A binder for this site has to pair with a row of acidic side chains along a helical surface while also covering the hydrophobic patch beside them. Burying a carboxylate costs energy unless hydrogen bonds or a positive charge replace the water it loses. The target is an Asn/Gln amidotransferase domain-containing protein from ANME-1 cluster archaeon GoMg4, possibly just one domain of it, and the binder is an antibody Fv. All structures and outcomes here are computational predictions, not assay results.

Target sequence: MLLSASTRLHPQAIATVITENEAAVEDYQAGKKEALNFLGGQVMKHTRGRAEPKVVRTMLEERMRK

Starting design: VH: QVQLQESGPGLVQPSQSLSITCTVSGFSLTSYNVHWVRQSPGKGLEWLGVIFNFGLPSYNAAFISRLSISKDNSKSQVFFKMNSLQTNDTAIYFCVRLSPTSGAFAYWGQGTLVTVSA VL: DVLMTQTPLSLPVSLGDQASISCRSSQTLVGSNGDTYLEWYLQKPGQSPKLLIYKVSNRASGVPDRFSGSGSGTDFTLKISRVEAADLGVYYCFQSLHKPRTFGGGTKLEIK

Numbering is sequential along each chain. Binder residues are marked VH or VL, and all others belong to the target.

At the start, VH Phe52, Phe54 and Leu56 cover the patch around target Ile18 and Val25. VL Arg101 forms salt bridges with target Glu22 and Glu26, and VH Asn33 and His35 also hydrogen-bond to Glu26. Each variant is made from, and compared with, the working design, the best so far.

## Variant 1

What does VH Val50→Tyr do in CDR-H2?

Result: It ranks far lower. The valine only grazes target Glu22 and Glu26, and with tyrosine no reliable pose emerges. The ring may be too bulky for this spot.

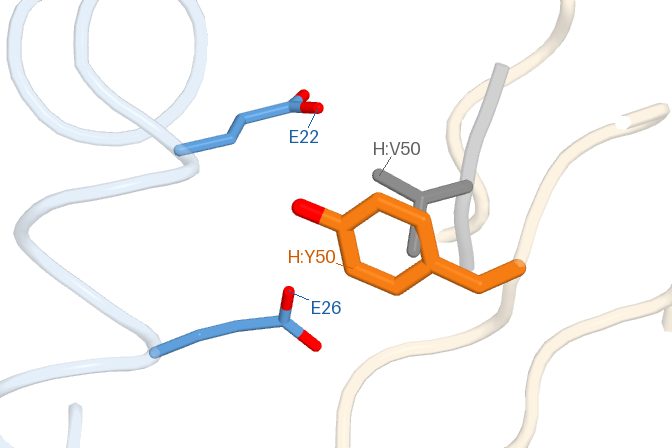
VH Val50→Tyr with target Glu22 and Glu26; close-ups show the old side chain in gray, the new in orange and target residues in blue. These views use one predicted model apiece and draw its polar contacts as dashes; the text goes by what most predictions agree on, which may be fewer bonds.

## Variant 2

How does VL Lys99→Asn, in CDR-L3, compare?

Result: The ranking is essentially unchanged. Lysine hydrogen-bonds to the backbone of target Thr19 and lies against Glu20 and Glu22. Asparagine hardly reaches those glutamates, while VH Ser58 gains contact with Glu22. The lysine seems dispensable, though it stays in the working design.

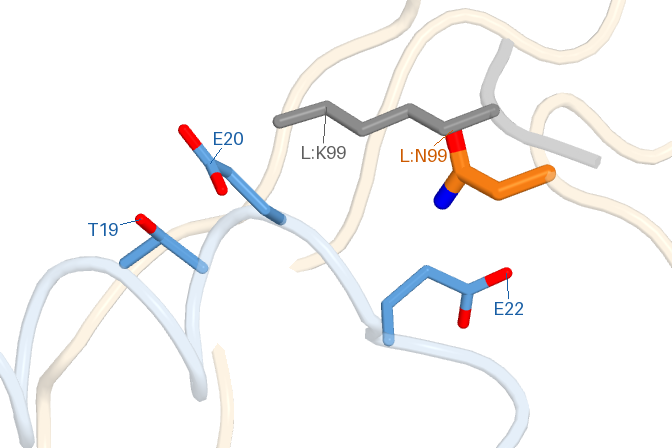
VL Lys99→Asn with target Thr19, Glu20 and Glu22.

## Variant 3

What follows from VH Asn53→Glu in CDR-H2?

Result: It is predicted to impair binding. Asparagine hydrogen-bonds to target Gln29, whereas glutamate only brushes Gln29, Met64 and Lys66. VL Lys99 also loses contact with Glu20. Trading a hydrogen bond for an unpaired charge probably explains the drop.

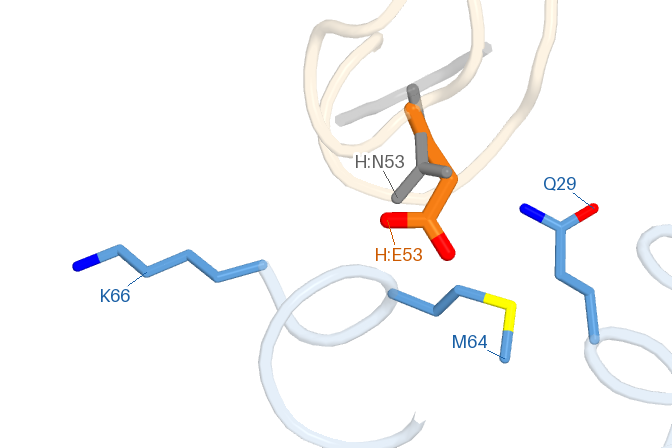
VH Asn53→Glu with target Gln29, Met64 and Lys66.

## Variant 4

How does VH Leu98→Glu/VL Lys99→Arg fare, changing both CDR3 loops?

Result: The pair underperforms badly in silico, and no dependable pose is found. The leucine rests against target Glu26, so a glutamate there could bring like charges together. Neither replacement is tested alone, so the blame cannot be assigned.

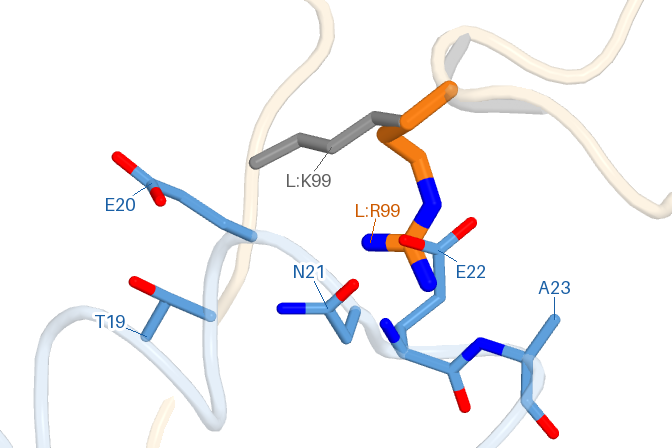
VL Lys99→Arg, laid onto the earlier design's pose, with target Thr19 through Ala23.

## Variant 5

What about VH Gly103→Arg/VL His98→Tyr, also in the CDR3 loops?

Result: This variant ranks higher and becomes the working design. Glycine has no lasting target contact, but arginine forms a salt bridge with target Asp27, lies against Ala23 and hydrogen-bonds to its backbone. Neither residue at VL 98 steadily touches the target. VL Tyr37 loses its packing on Asp27, and VL Lys99 its packing on Glu20. The added positive charge suits this acidic surface, but its effect cannot be separated from the tyrosine's.

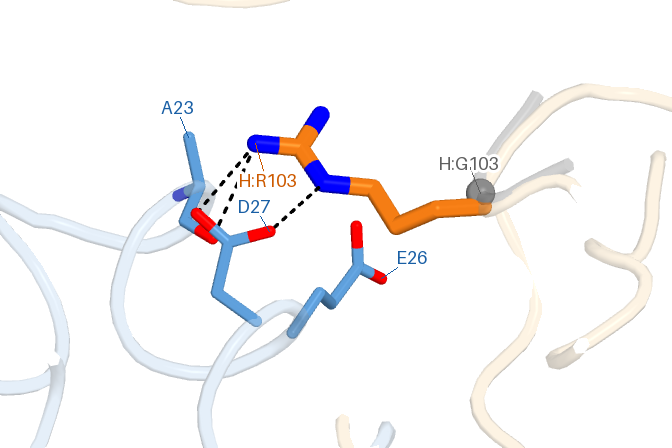
VH Gly103→Arg with target Ala23, Glu26 and Asp27.

## Variant 6

What does VH Val50→Tyr do in this new background?

Result: It is predicted to destabilize the complex severely. Unlike the valine, tyrosine hydrogen-bonds to target Glu22 and presses on Glu26. Among other gains, VH Ser58 and VL Lys99 also bond to Glu22. However, VH Trp47 loses Glu22 and VH Ser58 leaves Thr19, suggesting that the ring fits only at its neighbors' expense.

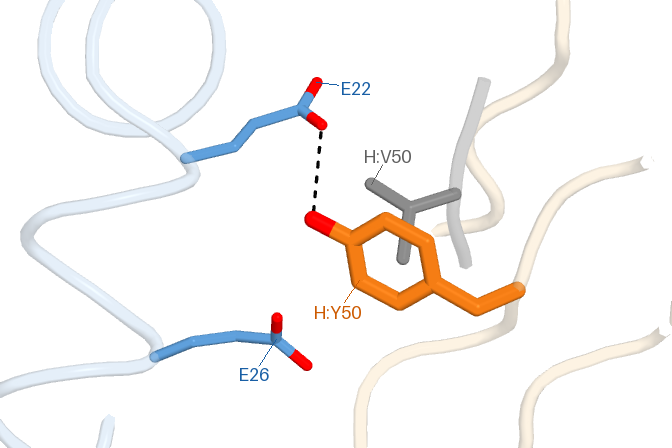
VH Val50→Tyr with target Glu22 and Glu26.

## Variant 7

Where does VH Asn33→Ser/VH Phe52→Leu, in CDR-H1 and CDR-H2, rank?

Result: Far lower. Serine keeps the asparagine's hydrogen bond to target Glu26 but loses the one to Gln29. Leucine gives up the ring's packing on Ile18, Glu22 and Val25, meeting Glu26 instead. Either the lost polar bond or the lost hydrophobic cover could be responsible, or both.

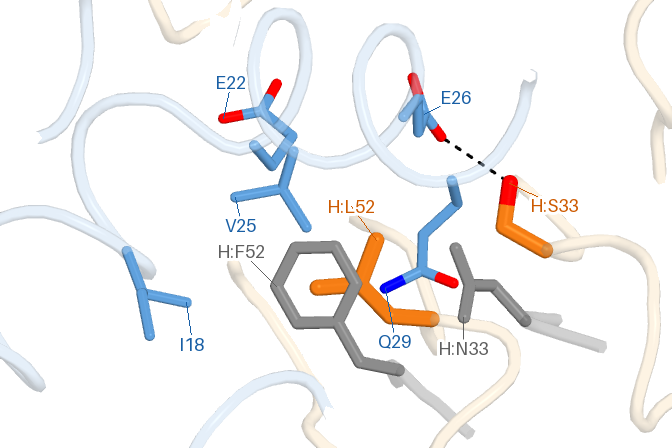
VH Asn33→Ser/VH Phe52→Leu with target Ile18, Glu22, Val25, Glu26 and Gln29.

## Variant 8

What is the effect of VH Thr30→Gln in CDR-H1?

Result: Predicted binding stays about level, and the replacement is not kept. Threonine just skims target Lys66 and glutamine finds no steady partner, so little seems to be at stake.

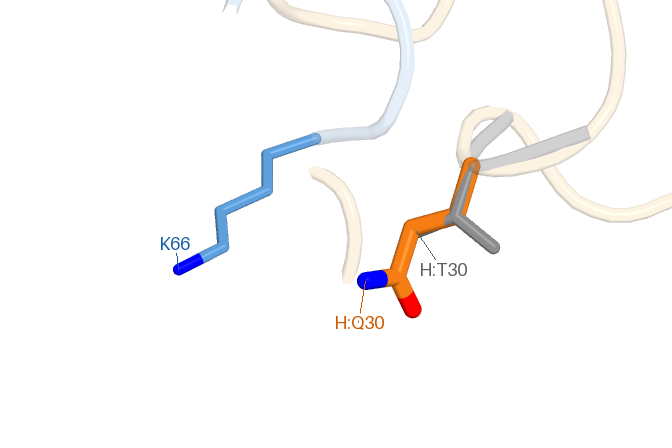
VH Thr30→Gln with target Lys66.

## Variant 9

How does VL Asn33→Val perform in CDR-L1?

Result: It outperforms the working design in silico and takes its place. Asparagine by now makes only glancing contact with target Asp27, Lys32 and Glu34, whereas valine settles against Lys32 and Glu34. Both have hydrocarbon stretches below their charged tips, which may suit a small nonpolar neighbor.

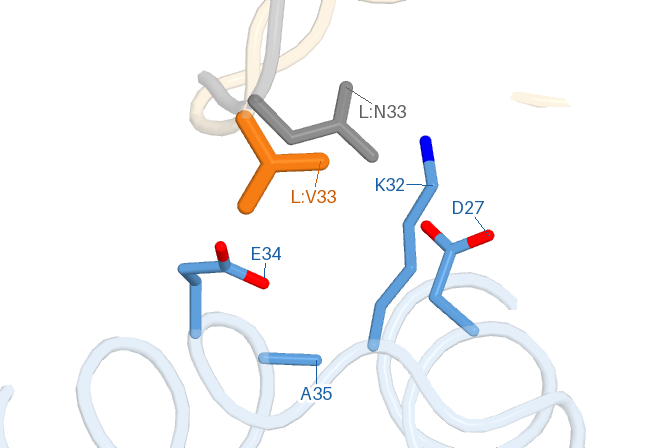
VL Asn33→Val with target Asp27, Lys32, Glu34 and Ala35.

## Variant 10

What happens with VH Ser31→Gln/VL Asp35→Glu in the CDR1 loops?

Result: The ranking hardly moves, and neither is kept. VH 31 has no steady target contact before or after. Glutamate preserves the aspartate's salt bridge to target Lys32 and adds packing there, while VL Val33 shifts from Lys32 to Ala35. Either acid appears able to serve.

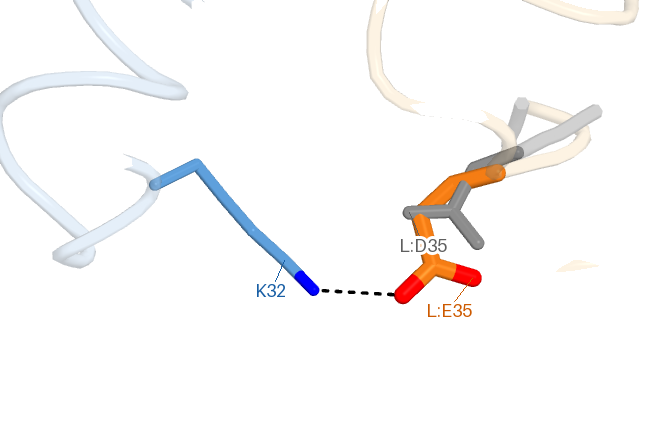
VL Asp35→Glu with target Lys32.

## Variant 11

What comes of VH Phe52→Trp/VH Asn53→Tyr in CDR-H2?

Result: The pair is predicted to impair binding greatly. Tryptophan keeps the phenylalanine's contacts and adds target Thr19, while tyrosine retains the hydrogen bond to Gln29 and adds one to the Arg63 backbone. Yet the pose shifts: VH Asn33 and His35 lose their hydrogen bonds to Glu26, VH Asn33 also loses Gln29, and VL Asp35 nears the like-charged Asp27. The combined bulk seems to pull the polar network apart.

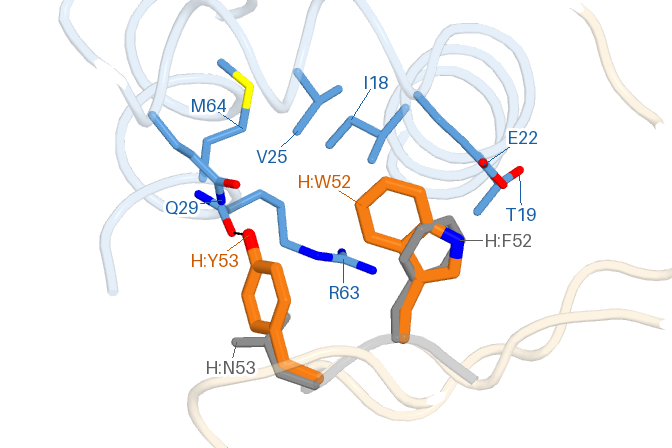
VH Phe52→Trp/VH Asn53→Tyr, with the old binder laid onto the new pose, beside target residues including Ile18, Val25, Gln29 and Arg63.

## Variant 12

How does VH Val50→Tyr fare with VL Val33 in place?

Result: It ranks lower. Tyrosine hydrogen-bonds to target Glu22 and packs against it and Glu26, both of which valine scarcely meets. Despite new bonds from VH Asn53 and Ser58, packing suffers: VH Trp47 loses Glu22, VH Phe52 loses Ile18 and VH Leu56 loses Ala15. Crowding would fit all the tyrosine variants at this position.

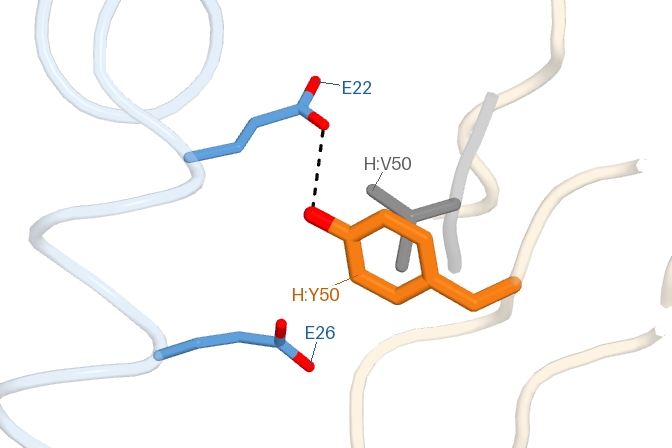
VH Val50→Tyr with target Glu22 and Glu26.

## Variant 13

What does VH Leu98→Ile do in CDR-H3?

Result: It is predicted to stabilize the complex and is carried forward. Both isomers rest on target Glu26. VH Arg103 gains packing on Glu26 but loses its hydrogen bond to the Ala23 backbone. Branching nearer the backbone may shape the loop favorably, though the contacts do not clearly explain the gain.

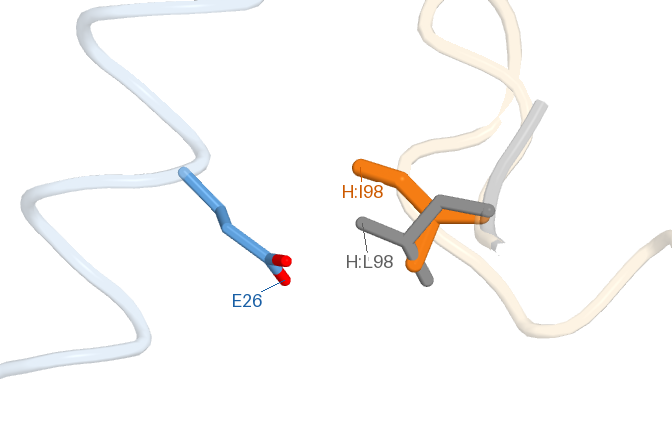
VH Leu98→Ile with target Glu26.

## Variant 14

How does VH Ser58→His, in CDR-H2, compare?

Result: It underperforms by a wide margin in silico. Histidine still touches target Thr19 but lacks the serine's hydrogen bond to its backbone, and VH Leu56 loses Ala15. Gains elsewhere, including a salt bridge from VH Arg103 to Glu26, do not compensate. A small hydroxyl probably fits here better than a ring.

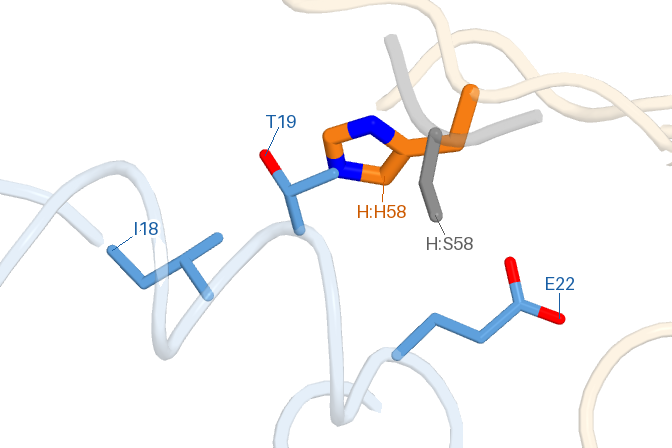
VH Ser58→His with target Ile18, Thr19 and Glu22.

## Variant 15

What follows from VL Ser32→Ala in CDR-L1?

Result: No appreciable change is predicted, and serine stays. Both side chains only graze target Phe38, so the hydroxyl appears to contribute little.

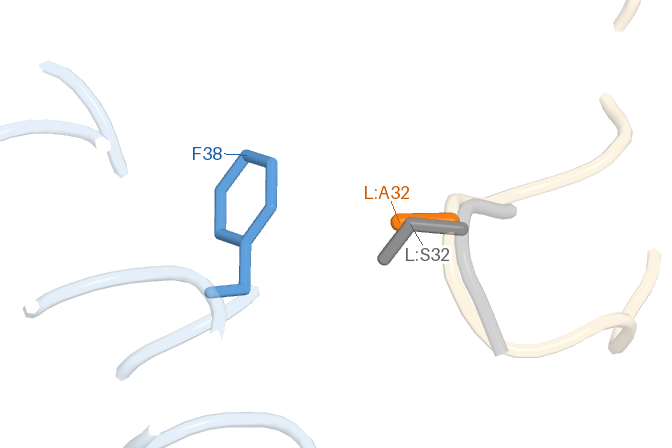
VL Ser32→Ala with target Phe38.

## Variant 16

Where does VH Thr30→Val, in CDR-H1, rank?

Result: About level with the working design, which is retained. Like threonine, the similarly shaped valine just brushes target Lys66. Together with the glutamine variant, this suggests a tolerant edge position.

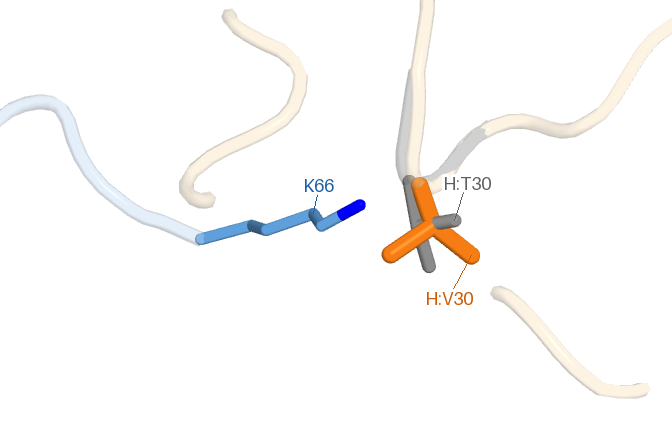
VH Thr30→Val with target Lys66.

## What the predictions favor

The best design is variant 13, carrying VH Leu98→Ile/VH Gly103→Arg/VL Asn33→Val/VL His98→Tyr. It ranks far higher than the starting design, and its interface is predicted with confidence.

Final design: VH: QVQLQESGPGLVQPSQSLSITCTVSGFSLTSYNVHWVRQSPGKGLEWLGVIFNFGLPSYNAAFISRLSISKDNSKSQVFFKMNSLQTNDTAIYFCVRISPTSRAFAYWGQGTLVTVSA VL: DVLMTQTPLSLPVSLGDQASISCRSSQTLVGSVGDTYLEWYLQKPGQSPKLLIYKVSNRASGVPDRFSGSGSGTDFTLKISRVEAADLGVYYCFQSLYKPRTFGGGTKLEIK

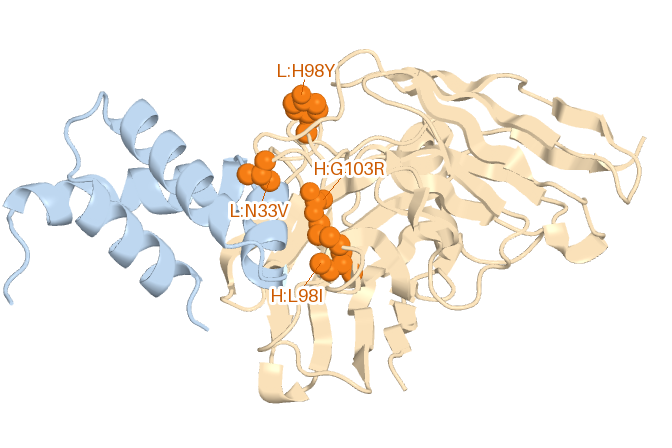
The final complex, with the target in pale blue, the binder in pale orange and side chains that differ from the start as orange spheres.

The predictions favor positive and hydrogen-bonding partners for the target's acids: VL Arg101 at Glu22 and Glu26, VH Asn33 and His35 at Glu26, and VH Arg103 and VL Tyr37 at Asp27. Target Gln29 is served by the amides of VH Asn33 and Asn53, the Thr19 backbone by the small hydroxyl of VH Ser58, and Lys32 by an acid at VL 35.

They also favor closely fitted nonpolar side chains: VH Phe52, Phe54 and Leu56 over the patch around target Ile18 and Val25, VH Trp47 against Glu22, VH Ile98 against Glu26, and VL Val33 against Lys32 and Glu34.

They disfavor tyrosine at VH 50, glutamate at VH 53 and histidine at VH 58. Paired replacements also argue for caution with an acid at VH 98 or a change of size at VH 52. On this target, a new contact is not expected to help if it disturbs the packing and hydrogen bonds already in place.